The target was the MCM domain of human minichromosome maintenance domain-containing protein 2.

Target sequence: RQFTTEDFEKLLAFAKNLNVEFSLEAERMTHGYYLASRRIRTGSVCGSKLSASALKYLVFLSEAHARLNLRNKVLKEDVLIAALLFETS

Starting antibody Fv: VH: QVQLQESGPGLVKPSQTLSLTCSFSGFSLSASYVGVGWIRQPSGKGLEWLAHIYGFGQKLYNPSLKSRLTISKDTSKNQVSLKITSVTAADTAVYFCAHIDKFSPEYTYWGQGTLVTVSS VL: DIQMTQSTSSLSASVGDRVTITCRASQSIGLFLNWYQQKPGKAVKLLIYYADDLASGVPSRFSGSGSGTDYTLTISSLQQEDFATYFCQQLWIRAQTFGQGTKLEIK

Predicted complex (target, then binder):
């Protein structure tokens, strides 16, 4: 059974309207990313501060990944994927 | 500059509902991970977290008090309200509201507090 | 719940002293710990977040350290304005809790 363009548009509208919340584990993963970045800066010649905009972008990507999987909850796996996307860009 | 001001009744009789309002400026609660929390401190005692509300709508309550607490926001008025039902003398405290940020704990700012006394 | 314990409720010290205030959690809290300063009639002030990061505008004489269950706030050379009550707070679980406070008094 093929998705039509209209079916896809309905799916995207549904995903956009999901009320998405961070799970506790996803919250901890997000903060853990900051803490790991801080630890690297302390122990590295190339240490640079993680900017406030970088954390906001990580949060945004995590939410988007959850929405694209049609979930109303951001899981730690969403944060891990978002971190990988952020690091490779 | 972030500023928060608590207002409340000063005196409440036992068994009544305590209503508190936090009026703030320098930030907004529209659809964000910024929020307002309520903390109280009985005289000469430690701090007790009561509740948080975030701009995106999440509400978190102290589990030991959850059945008595209701937090709400009015984004257009830059206000957050807390209600505590069935008050007793144990609810006498200074009540603080605070700006909080779920993902940036460095952005934490408190109001000066308002005293509420529960007495006949 | 995570209980936060500040075993010293009151501490006397003189200007210029090095002061250490401790906070112990009933379980590991992963550096999810803030320190606050409270003075009568003033808003509570954030000093330290994530156990050892200094908040904006806080003098460098303040520092934080620790891991797991044991955390420390240090004031390297006490100033007159540092006489206040100090609280730790855990943020590891959503049911946030504070230490009982340590009042720092002039000797």
């Amino acid at each position: 059974r093929q998705f039509t363009t209209e079916d896809f548009e309905k799916l995207l509208a549904f995903a956009k309207n999901l009320n998405v919340e961070f799970s506790l584990e996803a919250e901890r993963m997000t903060h853990g990313y900051y803490l790991a970045s801080r630890r690297i800066r302390t122990g590295s010649v190339c240490g640079s501060k993680l900017s406030a905009s970088a954390l906001k972008y990580l949060v945004f990507l995590s939410e988007a990944h959850a929405r694209l999987n049609l979930r109303n909850k951001v899981l730690k796996e969403d944060v891990l994927i978002a971190a990988l996307l952020f690091e490779t860009s | 500059q972030v500023q928060l001001q608590e207002s409340g009744p000063g005196l409440v009789k036992p068994s009544q509902t305590l209503s508190l309002t936090c009026s703030f400026s320098g930030f907004s609660l529209s659809a964000s991970y910024v929020g307002v929390g309520w903390i109280r401190q009985p005289s000469g005692k430690g701090l007790e977290w009561l509740a948080h509300i975030y701009g995106f709508g999440q509400k978190l309550y102290n589990p030991s008090l959850k059945s008595r607490l209701t937090i709400s926001k009015d984004t257009s008025k830059n206000q957050v309200s807390l209600k505590i039902t069935s008050v007793t003398a144990a609810d006498t405290a200074v009540y603080f509201c605070a700006h909080i940020d779920k993902f940036s704990p460095e952005y934490t700012y408190w109001g000066q507090g308002t005293l509420v006394t529960v007495s006949s | 719940d995570i209980q936060m314990t500040q075993s010293t409720s009151s501490l006397s010290a003189s200007v210029g002293d090095r002061v250490t205030i401790t906070c112990r959690a009933s379980q590991s809290i992963g550096l999810f710990l803030n320190w606050y300063q409270q003075k009568p009639g003033k808003a509570v002030k954030l000093l330290i977040y994530y156990a050892d990061d200094l908040a904006s505008g806080v003098p460098s004489r303040f520092s934080g350290s620790g891991s797991g269950t044991d955390y420390t706030l240090t004031i390297s050379s006490l100033q007159q304005e540092d006489f206040a009550t100090y609280f730790c707070q855990q943020l590891w679980i959503r049911a946030q809790t504070f230490g009982q406070g340590t009042k720092l008094e002039i000797k």

All structures and binding outcomes described here were computed, not measured.

## Trial 1

The light-chain changes L:L31I/W92N were computed to be unfavorable against the starting baseline. (H: and L: mark the binder's heavy and light chains, each numbered sequentially; target residues have no prefix.) L:Leu31 had rested on Leu35, and isoleucine also reached Tyr34 and Arg38. However, L:Asn92 lost the tryptophan's packing and backbone hydrogen bond with Arg28, and H:Tyr33 left Phe22 and Glu63. These losses may have outweighed the gains.

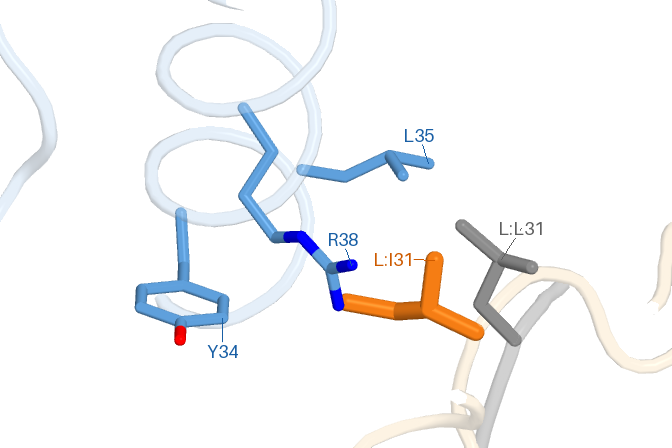
L:L31I near Tyr34, Leu35 and Arg38, with the old binder laid onto the new pose (old side chain gray, new orange, target blue). Each close-up shows one of several predicted models, with close polar atoms joined by dashes; the text follows the consensus of the predictions, so the two can differ.

## Trial 2

Combining H:P105L with L:F32L/W92Y/I93S was computed to be neutral, so the baseline stayed. H:Leu105 gained contact with His31, while L:Leu32 kept His31 but gave up Arg28 and Leu35. L:Tyr92 packed against Arg28 and hydrogen-bonded to it, suggesting that one aromatic ring could replace another. L:Ser93 lost only a marginal contact.

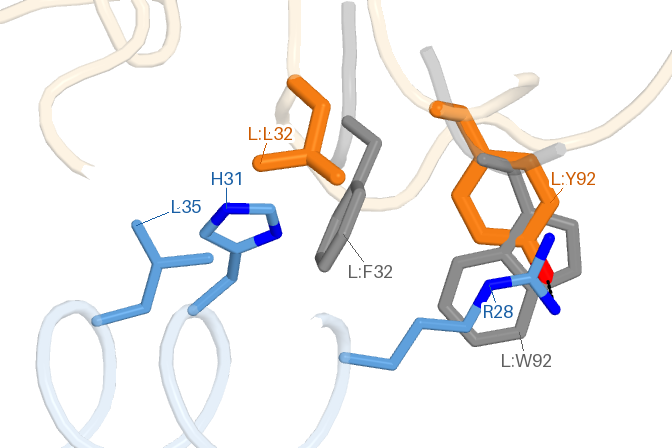
L:F32L/W92Y beside Arg28, His31 and Leu35.

## Trial 3

H:L60Y with L:F32V was computed to be favorable and became the baseline. L:Phe32 had spanned Arg28, His31 and Leu35, whereas valine touched only His31; H:Tyr60 newly grazed Glu21. These local contacts hardly explained the gain. It may have come from elsewhere: H:Asp101 formed a salt bridge with Lys56, H:Ser32 hydrogen-bonded to the Val20 backbone, and H:Phe56 reached Asn19.

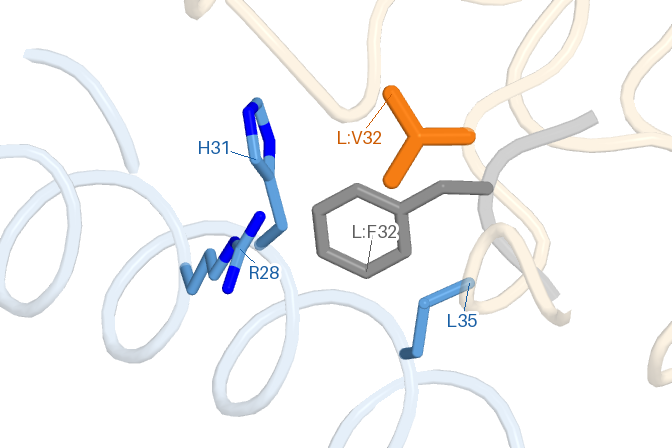
L:F32V beside Arg28, His31 and Leu35.

## Trial 4

The pair L:L91N/W92N was computed to be unfavorable. L:Leu91 had made no lasting contact, but L:Trp92 had lain against Arg28, and both asparagines merely brushed Glu27. The salt bridge to Lys56 also disappeared. A small amide probably could not supply the flat surface that a ring offers arginine.

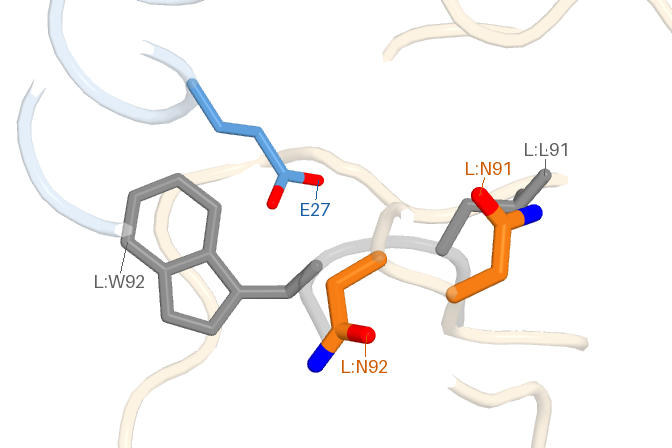
L:L91N/W92N near Glu27, with the old binder laid onto the new pose.

## Trial 5

Together, H:S32V/S104W and L:G30I/Y49W were computed to be strongly unfavorable. No reliable pose emerged, leaving the new contacts unknown. Valine lacks the hydroxyl with which H:Ser32 had bonded to the Val20 backbone. The other changes added bulk where the binder had just skimmed the target, so crowding was also plausible.

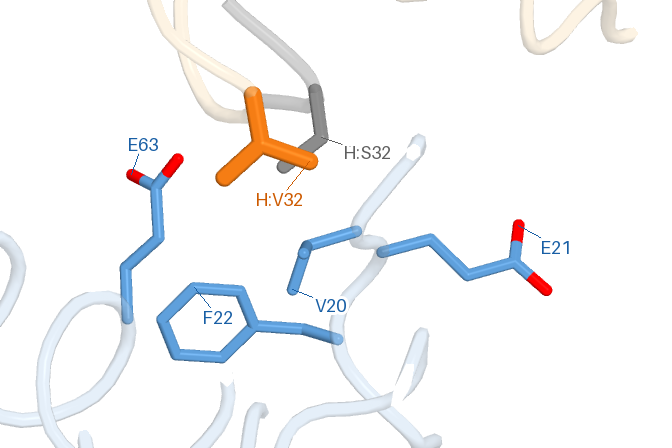
H:S32V near Val20, Glu21, Phe22 and Glu63.

## Trial 6

For H:F56N/Q58N with L:V32L/W92Y, the computed outcome was neutral, and the baseline was kept. H:Asn56 replaced packing against Asn19 and Val20 with hydrogen bonds. The shorter H:Asn58 lost its hydrogen bond to Glu21, but H:Tyr60 supplied one. L:Leu32 and L:Tyr92 preserved the contacts with His31 and Arg28, respectively. The exchanges apparently balanced.

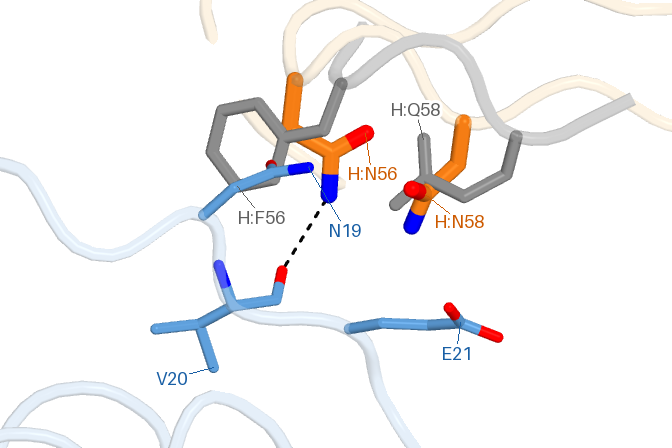
H:F56N/Q58N beside Asn19, Val20 and Glu21.

## Trial 7

H:F56N/Y107N with L:D53E/I93S was computed to be slightly favorable and was carried forward. L:Glu53 kept the aspartate's salt bridges to Arg38 and Lys49 and its hydrogen bond to Tyr34, while its longer chain added packing against that ring. H:Asn56 again bonded to Asn19 and Val20. Either could have helped; H:Asn107 and L:Ser93 made little or no contact.

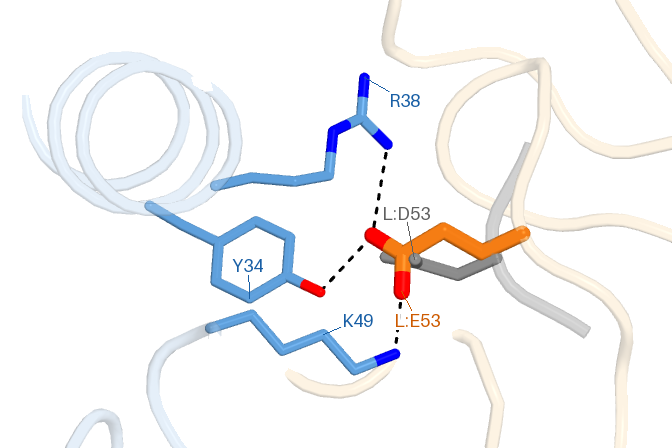
L:D53E among Tyr34, Arg38 and Lys49.

## Trial 8

On its own, H:P105L was computed to be favorable and joined the baseline. Neither residue touched the target steadily, and the H:Asp101 salt bridge to Lys56 was lost, so contacts did not explain the result. Proline restricts the backbone, and replacing it may have let CDR-H3 settle differently.

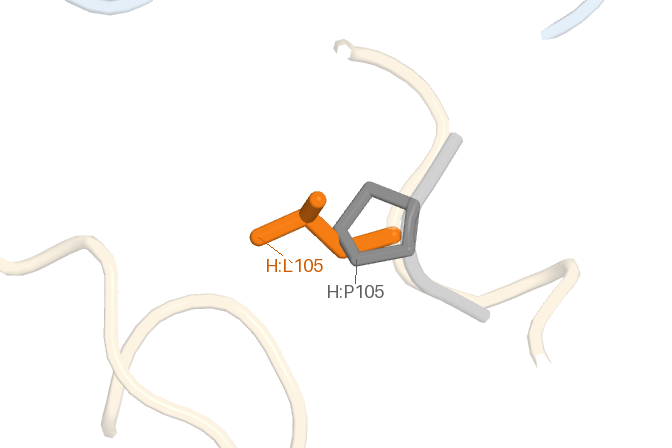
H:P105L, with no target residue close enough to draw.

## Trial 9

L:E53D/W92Y was computed to make little difference and was not kept. Aspartate held on to Arg38 and the Tyr34 hydrogen bond, but lost the Lys49 salt bridge and Tyr34 packing. Those extras therefore seemed to matter little. Tyrosine again took over the tryptophan's place against Arg28.

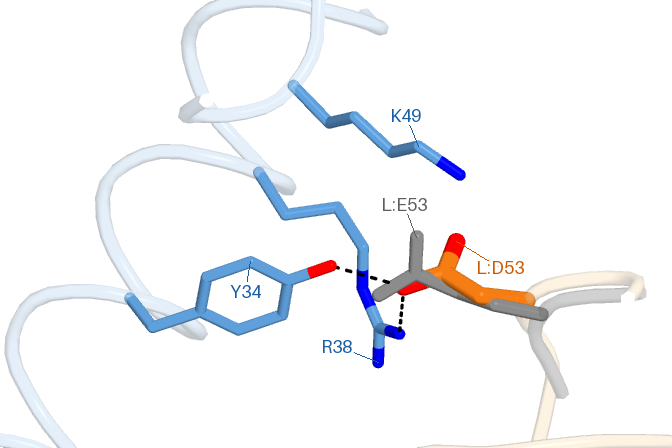
L:E53D among Tyr34, Arg38 and Lys49.

## Trial 10

At the same positions, L:E53Q/W92E was computed to be unfavorable. Uncharged glutamine turned the salt bridges to Arg38 and Lys49 into hydrogen bonds and lost Tyr34. L:Glu92 gained a salt bridge to Arg28 at the expense of packing. The lost charge, the lost ring or both could have been responsible.

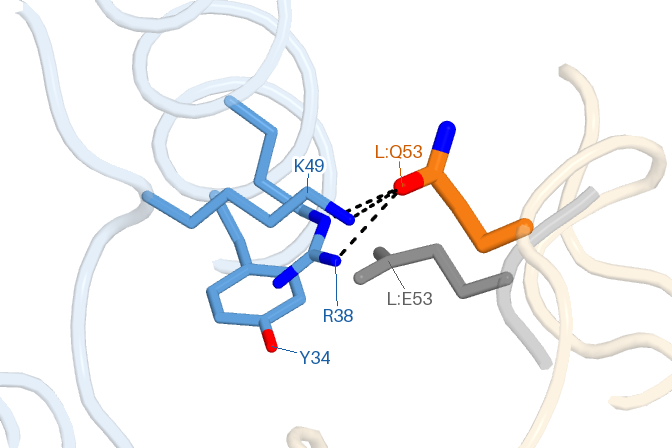
L:E53Q among Tyr34, Arg38 and Lys49.

## Trial 11

The computed effect of L:Y50V/R94D was strongly unfavorable, and the complex could not be modelled with confidence. L:Tyr50 had engaged His31, Tyr34, Leu35 and Arg38 along a helix. L:Arg94 had bonded to the Phe22 backbone, leaned on Leu24 and paired with Glu27. Valine probably covered too little of the helix, while aspartate would be expected to repel Glu27.

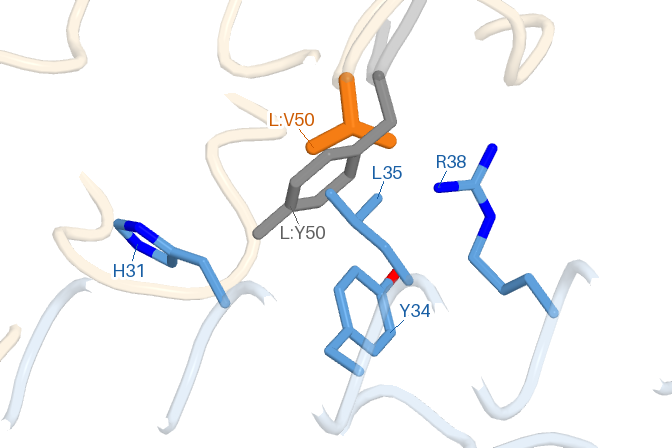
L:Y50V near His31, Tyr34, Leu35 and Arg38.

## Trial 12

H:N56K/K102N with L:Y50M/W92D was computed to be unfavorable. H:Lys56 lost the hydrogen bonds to Asn19 and Val20, and H:Asn102 reduced a salt bridge with Glu27 to a hydrogen bond. L:Met50 still covered Tyr34 and Leu35 but lost His31. L:Asp92 kept packing against Arg28 and added a salt bridge, apparently too little to compensate.

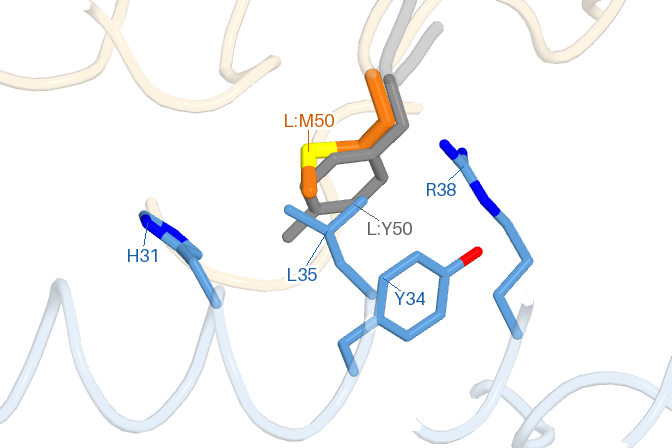
L:Y50M near His31, Tyr34, Leu35 and Arg38.

## Trial 13

The single change H:Y33N was computed to be neutral, leaving the baseline in place. Tyrosine had rested against Lys56 and Val59, whereas asparagine scarcely reached Val59. The ring thus appeared dispensable, perhaps because H:Ser104 settled against Ala52 in its absence.

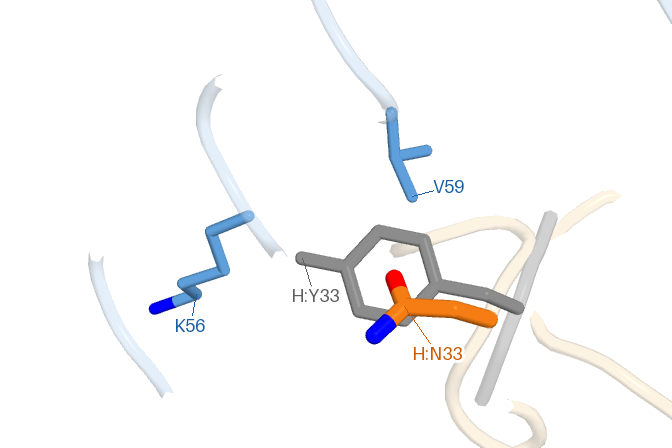
H:Y33N near Lys56 and Val59.

## Trial 14

Introducing H:S104Q with L:G30D/V32L/W92Y was computed to be unfavorable. H:Gln104 lost the serine's faint contacts, L:Asp30 remained at the edge of Leu35, and the other changes preserved packing against His31 and Arg28. Because L:V32L/W92Y had been tolerated in trial 6, glutamine or aspartate seemed the likelier cause. The effect may have been indirect, as H:Phe103 lost His31.

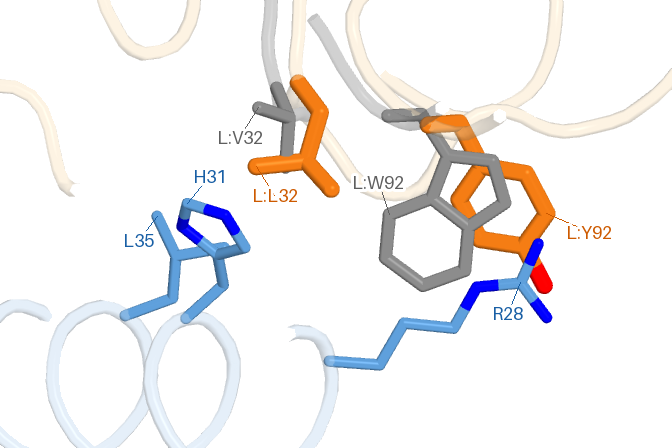
L:V32L/W92Y beside Arg28, His31 and Leu35.

## Trial 15

H:E106M/N107I with L:Y50S/D52E was computed to be strongly unfavorable. L:Ser50 still hydrogen-bonded to His31 but no longer packed against it or Tyr34, and L:Glu52 paired with Arg39 instead of Arg38. The heavy-chain changes removed only glancing contacts with Ala52. Across the interface, H:Asn56 lost its hydrogen bonds, suggesting that the whole binder had shifted.

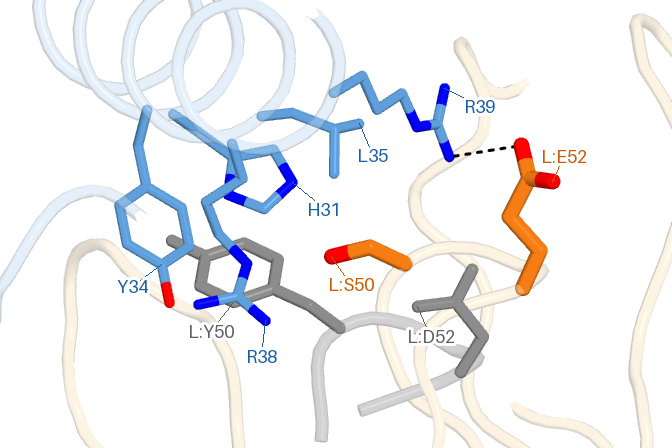
L:Y50S/D52E near His31, Tyr34, Leu35, Arg38 and Arg39.

## The best design

The baseline from trial 8 was the best overall, carrying H:F56N/L60Y/P105L/Y107N and L:F32V/D53E/I93S. It was computed to be far more favorable than the start, with moderate confidence in its interface.

Final sequence: VH: QVQLQESGPGLVKPSQTLSLTCSFSGFSLSASYVGVGWIRQPSGKGLEWLAHIYGNGQKYYNPSLKSRLTISKDTSKNQVSLKITSVTAADTAVYFCAHIDKFSLENTYWGQGTLVTVSS VL: DIQMTQSTSSLSASVGDRVTITCRASQSIGLVLNWYQQKPGKAVKLLIYYADELASGVPSRFSGSGSGTDYTLTISSLQQEDFATYFCQQLWSRAQTFGQGTKLEIK

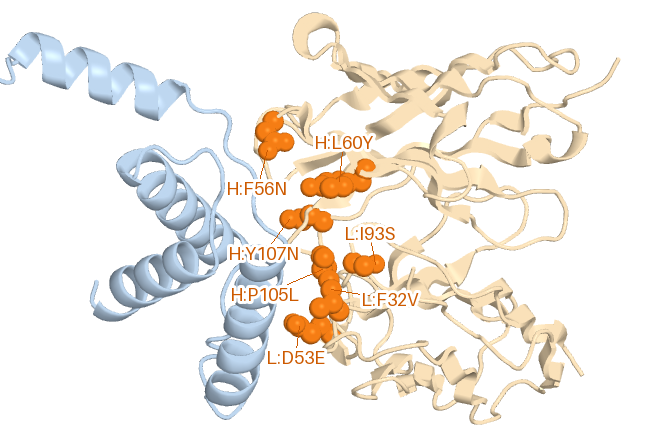
The final complex, with the target pale blue, the binder pale orange and side chains that differ from the start as orange spheres.

## What the predictions favored

The modelled interface centered on aromatic rings: L:Tyr50 against His31, Tyr34 and Leu35, and H:Phe103, which was never varied, against Phe22, Glu27, Thr30, His31 and Val59. Beside Arg28, the predictions favored L:Trp92, with tyrosine usually tolerated.

Complementary charges flanked these rings. L:Arg94 and H:Lys102 faced Glu27, while L:Asp52 and L:Glu53 faced Arg38, with aspartate also acceptable at the latter position. H:Asn56 suited the Asn19–Val20 loop. Leucine over proline at H:105 was the only gain isolated to one change, and H:Tyr33 was replaceable.

Since most changes came in groups, the warnings remained inferences. The predictions argued against replacing L:Tyr50, putting asparagine or an acid at L:92, removing or reversing the paired charges, and adding bulk at several marginal contacts at once.